# Reviewing a minibinder against quinol monooxygenase YgiN

A lone tyrosine, set in a strand beside a helix, marked the binding site on the target, quinol monooxygenase YgiN from Microbacterium sp. SLBN-154.

Target sequence: MGEIHLAGELECATEEEAQVVRLLLPEHLRLTRAEVGCVSFEVVATDNPRIWSVEERFADQAVFESHQRRVASSEWGRATAGITRRYSVTGLAG

Starting binder, 66 residues: DEVRYVLIIRYRLRGSGKEELYIKFFSSEKYEDVMKKAEEMRKAVEEKSDDVEYFKYRILPAEKER

Predicted complex (target, then binder):
């Protein structure tokens, strides 16, 4: 096993946060899927307009950490920094 | 509001079978303040459950544009 697998939900506290997610998600998906070592990256709307289902797979921990550092510097990261990110994960060591 | 740090928290409750992952971005905080937030969360998790198998965290700098 070497892959990192995250699963969870992105839950917005307000409609304003949800509108930001809708606006910026397409580019966030495109950029993430273009990263070397991104195996899969799915962020899918649910029946609740403030909640997206999240499932992500990365080749290894270094890829996962590089992804997090890039996201933090991205428009997506800045605009969604206030949204709590809580997931279940497998594959991380150390 | 440039993000400076990514806090990555990993913990497992005994018998859970999976690891919990929490990620938070910090813009204006010093490294030491991010460490303090991580320790506050560790305390909160440990107070809520008797069966914390482990609690670990890392603080990563946001990527800088080249």
């Amino acid at each position: 096993m070497g892959e990192i697998h995250l699963a969870g939900e992105l839950e917005c506290a307000t409609e304003e946060e949800a509108q930001v997610v809708r606006l910026l998600l397409p580019e966030h998906l495109r950029l993430t899927r273009a990263e070397v070592g991104c195996v899969s990256f799915e962020v899918v709307a649910t029946d609740n307009p403030r909640i997206w289902s999240v499932e992500e797979r990365f080749a290894d921990q270094a890829v996962f950490e590089s992804h997090q550092r890039r996201v933090a510097s991205s428009e997506w990261g800045r605009a969604t920094a206030g949204i709590t990110r809580r997931y279940s994960v497998t594959g991380l060591a150390g | 509001d440039e993000v400076r740090y990514v806090l990555i928290i990993r913990y497992r409750l005994r018998g859970s079978g999976k690891e919990e992952l929490y990620i938070k971005f910090f813009s204006s905080e010093k490294y030491e303040d991010v460490m303090k937030k991580a320790e506050e969360m560790r305390k909160a998790v440990e107070e809520k459950s008797d069966d914390v198998e482990y609690f670990k965290y890392r603080i990563l700098p946001a990527e800088k544009e080249r």

Every structure and outcome here was computed by a predictive model, and none was measured.

The binder's second strand paired with the target's backbone at Arg85, Tyr87 and Val89. Its first and third strands lay against the target helix carrying Glu65, Gln68 and Arg69. Each candidate added mutations to the template, meaning the best design up to that point. Below, target residues are labelled as such, and all others are the binder's.

## Candidate 1: R10Y, K18Q, E63W

When R10Y, K18Q and E63W went into the binder, predicted affinity fell. Loop residue Glu63 had rested on target Arg69 and Arg70, with backbone hydrogen bonds to target Arg69 and Ser73; the bulky tryptophan kept none of this. Tyr10 lost arginine's hydrogen bonds to the backbone of target Leu92 and Ala93. Together these losses probably outweighed a new hydrogen bond from Gln18 to target Ser88.

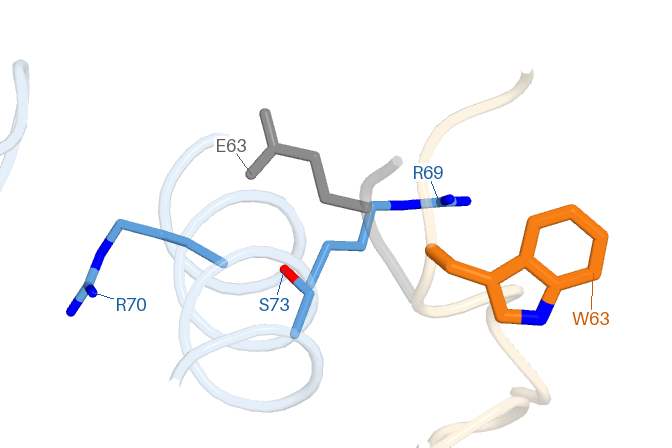
E63W, with the old side chain in gray, the new one in orange, and target Arg69, Arg70 and Ser73 in blue. Each close-up shows one of several predicted models, with close polar atoms joined by dashes; the discussion ignores those that don't recur across predictions.

## Candidate 2: V6I, K64R

The predicted binding outlook for V6I with K64R was negative. On the first strand, Val6 had touched target Gln68, and the larger isoleucine also reached target Arg69 and Ala72. However, Ile8 left target Gln68, Tyr22 left target Thr84 and Leu60 left target Arg69, so the added bulk may have displaced other packing. Loop position 64 only grazed the target with either side chain.

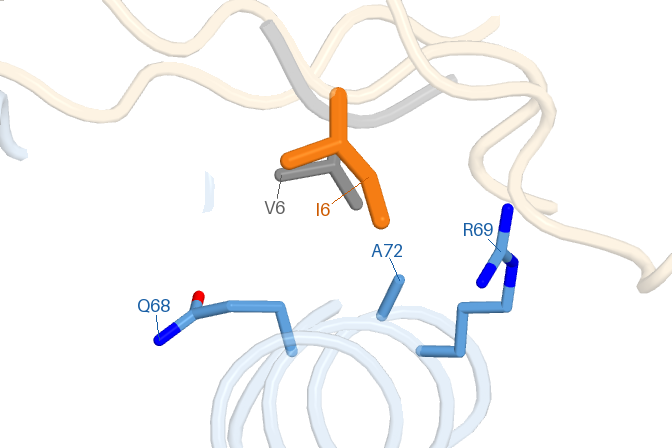
V6I beside target Gln68, Arg69 and Ala72.

## Candidate 3: R10A, R58Y, K64S

Predicted affinity for the R10A, R58Y and K64S variant went down. Alanine was too short to reach target Leu92 and Ala93, and neutral tyrosine could not replace the third-strand salt bridge between Arg58 and target Glu65. Ser64 gave up only a marginal contact, which made the two missing arginines the likelier cause.

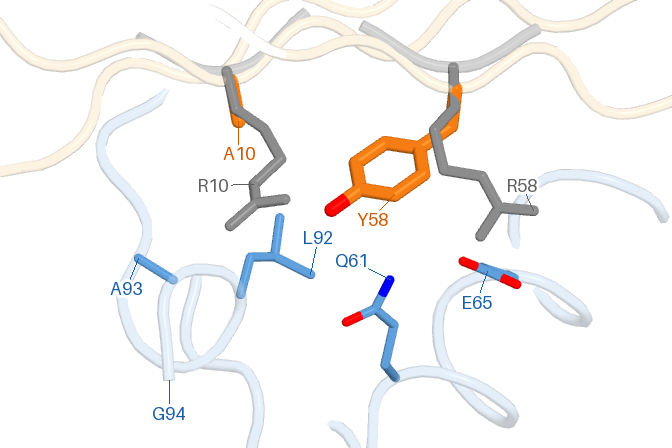
R10A and R58Y with target Glu65, Leu92 and Ala93.

## Candidate 4: K18M, E19R, F25I

K18M, E19R and F25I registered a large predicted regression from the template. On the second strand, the Phe25 ring had nestled among target Val71, Ala72, Gly77, Ala81 and Arg85, whereas isoleucine merely brushed target Ala81. Arg19 bonded to target Ser88, which Met18 had released, but lost the backbone pairing with target Val89. The strand seemed to have loosened at both ends.

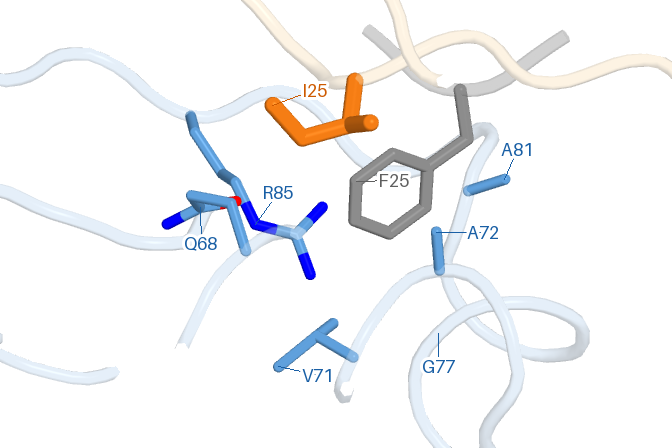
F25I among target Val71, Ala72, Gly77, Ala81 and Arg85.

## Candidate 5: L21Y, R58Y

The L21Y and R58Y variant's modelled engagement with the target faded sharply. No reliable bound arrangement emerged, so the new contacts were unknown. In the template, Leu21 sat in a hydrophobic cluster of target Leu6, Phe64, Tyr87 and Val89. A larger ring with a polar hydroxyl may have fitted poorly there, while Tyr58 again removed the charge facing target Glu65.

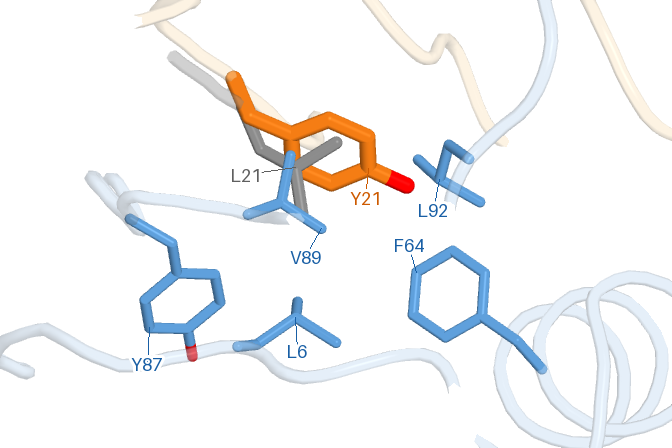
L21Y with target Leu6, Phe64, Tyr87 and Val89.

## Candidate 6: V3P, E63F

Given V3P and E63F, the binder was expected to bind about as well as before, and the template stayed. Pro3 lost valine's contacts with target Ala72 and Arg78. Phe63, unlike the earlier tryptophan, preserved the backbone hydrogen bonds to target Arg69 and Ser73 while lying against target Ser66, Arg69 and Arg70. This suggested that backbone placement mattered more at position 63 than negative charge.

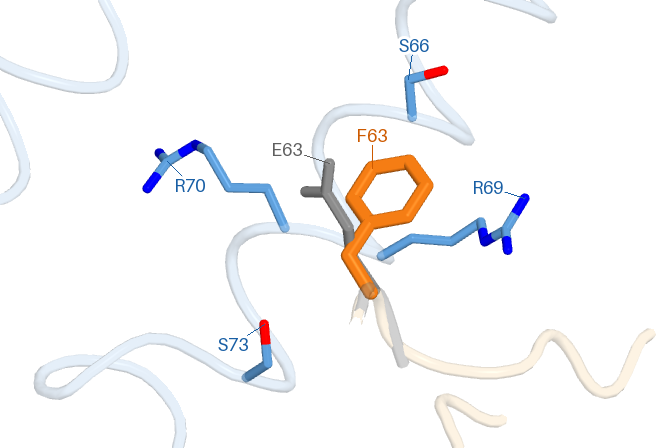
E63F beside target Ser66, Arg69, Arg70 and Ser73.

## Candidate 7: I8M, R58L, A62F

When I8M, R58L and A62F were introduced, computed affinity dropped. Leu58 had no charge to offer target Glu65 and made no lasting contact. Met8 still touched target Phe64, but positions 6, 8 and 23 all came away from target Gln68. Phe62 extended its loop's packing from target Ala72 to target Arg69, apparently too little to compensate.

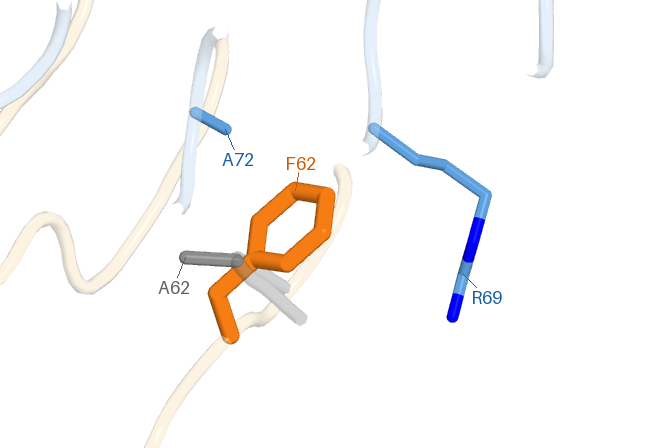
A62F near target Arg69 and Ala72, with the old binder laid onto the new pose.

## Candidate 8: V6H, F25I, P61D

For V6H, F25I and P61D, the predicted binding outlook was strongly negative. The binder could not be placed with confidence, leaving only the old contacts as clues. The mutations put a polar ring where Val6 had met target Gln68, removed the Phe25 ring, and replaced a rigid proline whose backbone had bonded to target Arg69. Any of these could have contributed.

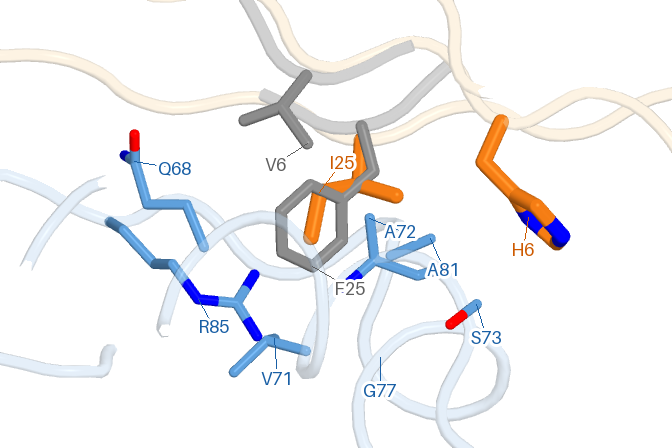
F25I and V6H with target Gln68, Val71, Ala72 and Ala81.

## Candidate 9: R58E, P61K

Predicted affinity for the R58E and P61K variant declined. Glu58 placed a negative charge close to target Glu65, turning a salt bridge into a probable repulsion. Lys61 kept the backbone hydrogen bond to target Arg69, so that bond did not require proline. Nearby, Glu63 lost its own backbone bond to the same target residue.

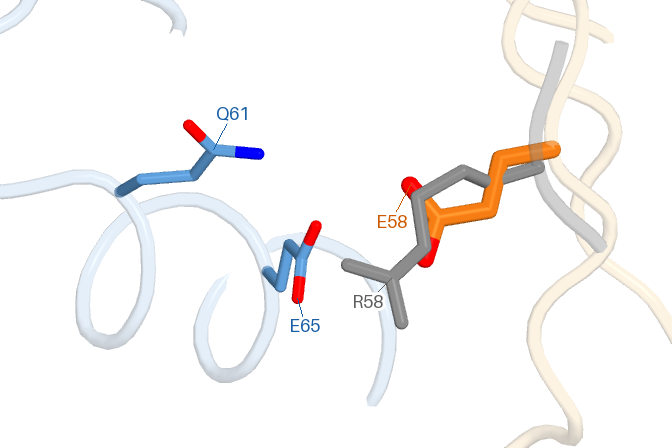
R58E with target Gln61 and Glu65.

## Candidate 10: I23F, A62S

I23F with A62S came in as a steep predicted regression, without a trustworthy model of the complex. Ile23 had sat on the pairing strand among target Gln68, Arg85 and Tyr87, where a rigid ring may have been too large. Ser62 also added polarity where alanine had touched target Ala72, and the two effects could not be separated.

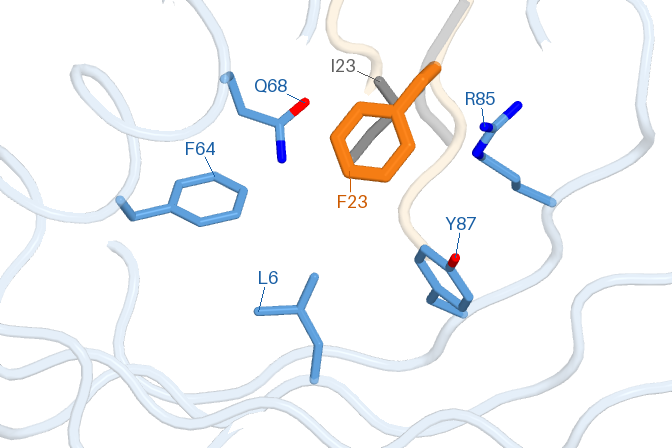
I23F among target Phe64, Gln68, Arg85 and Tyr87.

## Candidate 11: E20K, L60I

The E20K and L60I variant's predicted engagement weakened. Position 20 only skimmed target Tyr87 and Ser88, before and after. Leu60 had spanned target Glu65 and Arg69, but isoleucine, which branches closer to the backbone, reached only the latter. Val6 and Ile8 also left target Gln68, suggesting that the sheet sat less snugly on the helix.

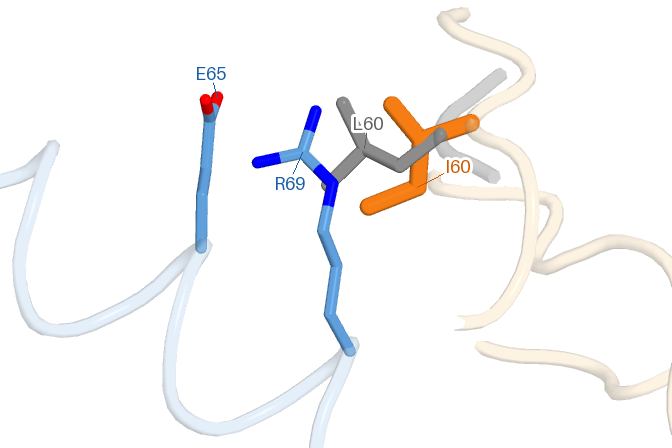
L60I beside target Glu65 and Arg69.

## Candidate 12: F25L, E63H

With F25L and E63H, the binder was expected to bind worse. Leucine retained contact with target Gly77, Ala81 and Arg85 but missed target Val71 and Ala72, so hydrophobicity alone did not reproduce the ring's coverage. His63 lost the loop's backbone hydrogen bonds and hardly reached target Ser73. Either change could have explained the decline.

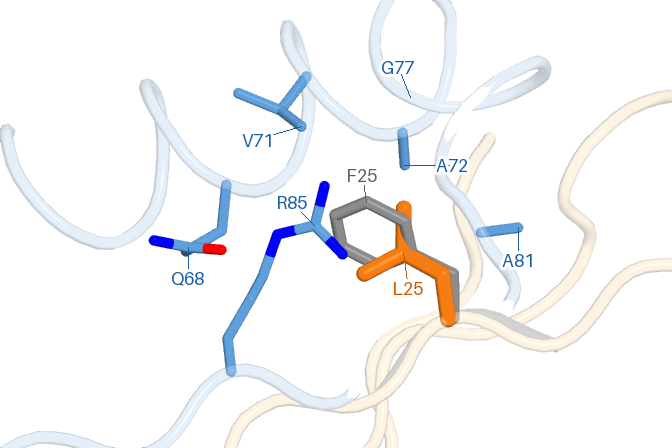
F25L among target Val71, Ala72, Gly77, Ala81 and Arg85.

## Candidate 13: R10H, R58K, A62R

When R10H, R58K and A62R were put in, predicted affinity roughly held, and the template was retained. Lys58 preserved the salt bridge with target Glu65 and also packed against it. His10 touched target Leu92 without arginine's hydrogen bonds, and Arg62 made only glancing contacts. The mutations may each have mattered little, or gains and losses may have cancelled.

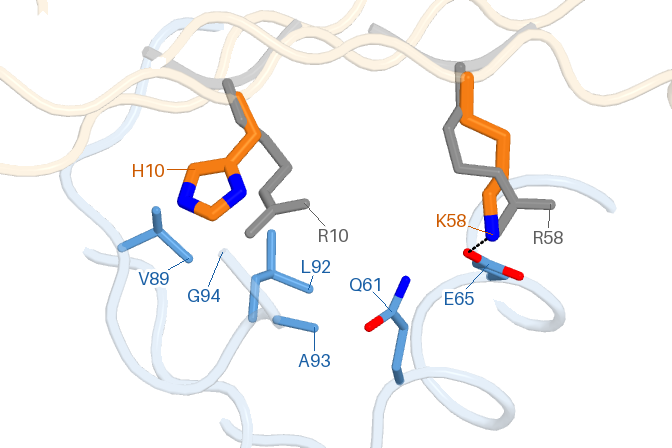
R10H and R58K with target Glu65, Leu92 and Ala93.

## Candidate 14: E19D, E20T, K64R

The computed binding outlook for E19D, E20T and K64R was positive, and this candidate became the template. Asp19 kept the backbone pairing with target Val89, though not the packing. Thr20, a residue type that favors strands, gained contact with target Arg86, while Arg64 stayed peripheral. Arg10 settled against target Ala93 and moved one hydrogen bond from the backbone of target Leu92 to that of target Gly94. A steadier pairing strand was a plausible explanation, but no mutation was tested alone.

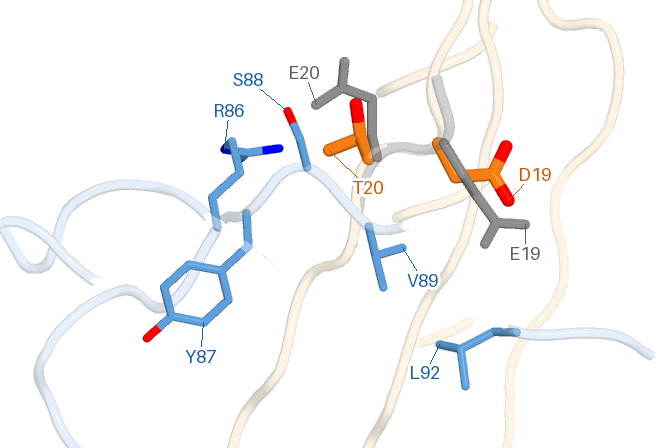
E19D and E20T along target Arg86, Tyr87, Ser88 and Val89.

## Candidate 15: Y22D, R58K

Predicted affinity for the Y22D and R58K variant went up, and both mutations joined the template. Lys58 again combined a salt bridge with packing against target Glu65, and Lys18 regained target Ser88. Yet Asp22 gave up tyrosine's contact with target Thr84, Thr20 left target Arg86, Leu21 left target Phe64, and Ile23 lost its backbone bond to target Arg85. Lysine may have helped, but the contacts did not fully explain the gain.

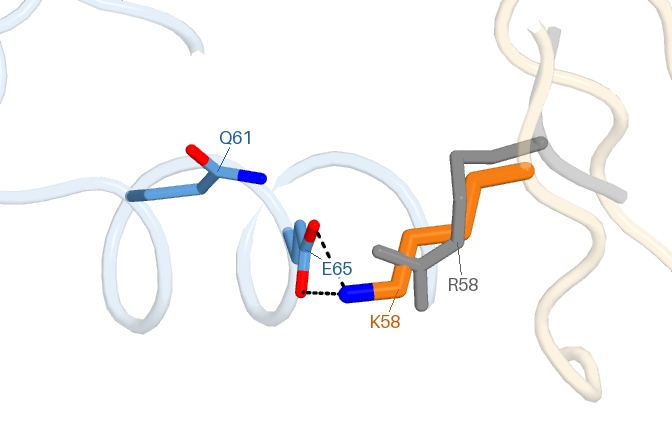
R58K with target Gln61 and Glu65.

## Candidate 16: R10Y, D19F, A62L

R10Y, D19F and A62L marked a large computed regression from the template. Tyr10 touched only target Leu92, losing the hydrogen bonds to the backbone of target Ala93 and Gly94. Phe19 kept the strand pairing without adding packing, and Leu62 met target Ala72. Val6 and Ile8 also slipped off target Gln68, and Lys56 off target Gly94, so the cost probably reflected a wider shift.

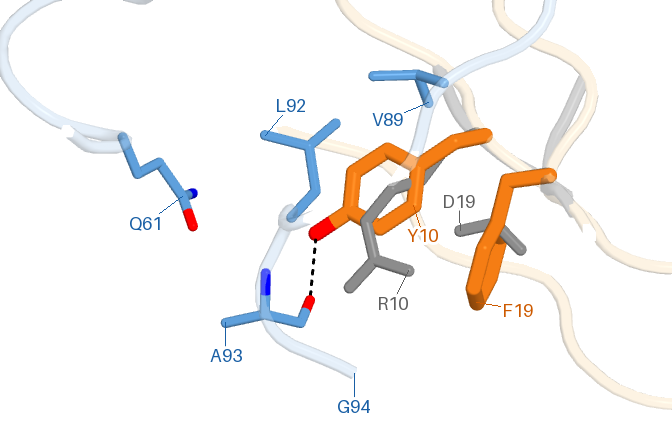
R10Y and D19F near target Val89, Leu92, Ala93 and Gly94.

## Candidate 17: T20I, F25I, L60I

The T20I, F25I and L60I variant's modelled engagement fell away steeply. Ile25 touched target Ala72 and Ala81 but lost the ring's contacts with target Val71 and Gly77. Ile60 again held just one of leucine's two partners, this time target Glu65, and Glu63 lost both backbone hydrogen bonds. Position 20 stayed marginal, which pointed toward a poorer fit along the target helix.

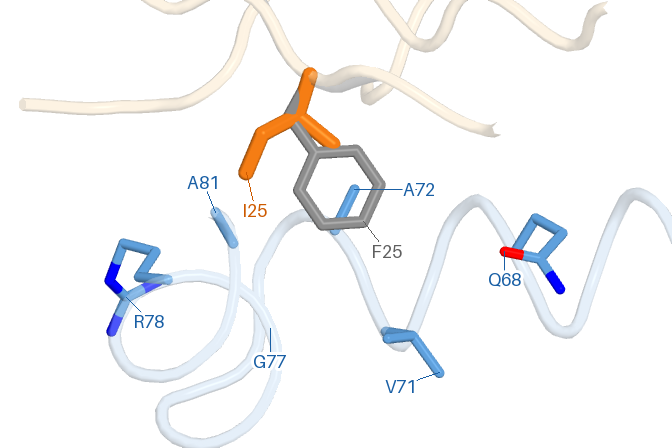
F25I with target Val71, Ala72, Gly77 and Ala81.

## Candidate 18: F25I, P61S

Given F25I and P61S, the binder was predicted to bind less well. Ile25 once more missed target Val71 and Gly77. Ser61 maintained its backbone bond to target Arg69, although Glu63 lost its own. Repeated declines with different accompanying mutations implicated the missing ring, even though F25I was never isolated.

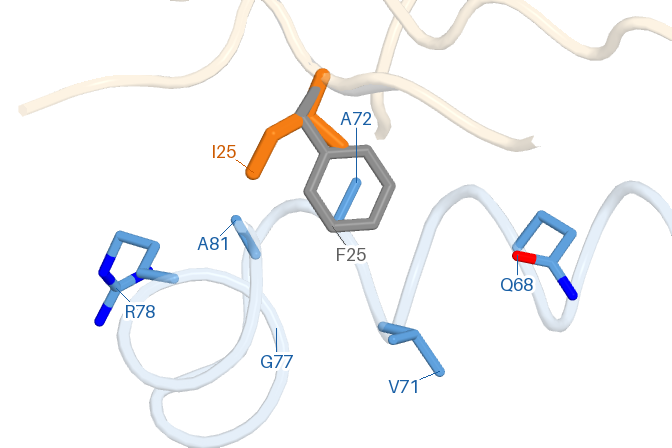
F25I beside target Gln68, Val71, Ala72, Gly77 and Ala81.

## Candidate 19: D1S, M41R

When D1S and M41R went into the binder, predicted affinity stayed about level, and neither was carried forward. Position 1 lay at the chain's tip and position 41 in the binder's helix. Neither had a stable target contact before or after, consistent with the outcome.

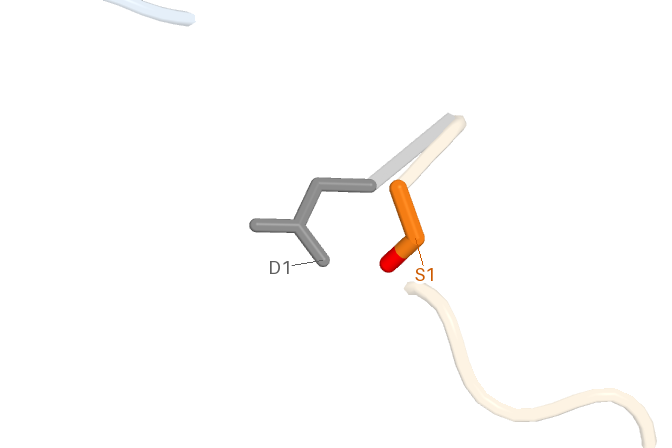
D1S, with no target residue close enough to be drawn.

## The final design and what the target wanted

Candidate 15 was the best design, with predicted binding far better than at the start. It carried E19D, E20T, Y22D, R58K and K64R, and its interface was modelled with confidence.

Final sequence: DEVRYVLIIRYRLRGSGKDTLDIKFFSSEKYEDVMKKAEEMRKAVEEKSDDVEYFKYKILPAERER

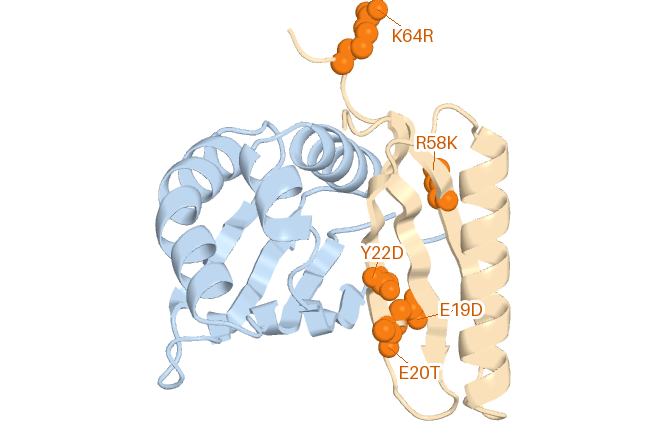
The whole final complex, with the target in pale blue, the binder in pale orange and the side chains that differ from the start as orange spheres.

The predictions favored a binder strand paired to target Tyr87 and Val89 through Leu21 and Asp19. Along it, they preferred aliphatic side chains at Leu21 and Ile23, and the Phe25 ring against target Val71, Ala72 and Gly77. Small polar residues at positions 20 and 22 accompanied the gains.

Across the target helix, the preferred arrangement had Val6 and Ile8 on target Gln68, a positive charge at position 58 facing target Glu65, and Leu60 spanning target Glu65 and Arg69. Backbone bonds from positions 61 and 63 held target Arg69, with glutamate or phenylalanine tolerated at 63. Arg10 tied down the target's tail, although histidine appeared there in a neutral candidate.

The predictions disfavored aromatic rings at positions 21 and 23, aliphatic replacements for Phe25, neutral or acidic residues at 58, isoleucine at 60, tyrosine or alanine at 10, and tryptophan or histidine at 63. Because every candidate combined mutations, each preference remained an inference, best supported for the ring at position 25 and the positive charge at position 58.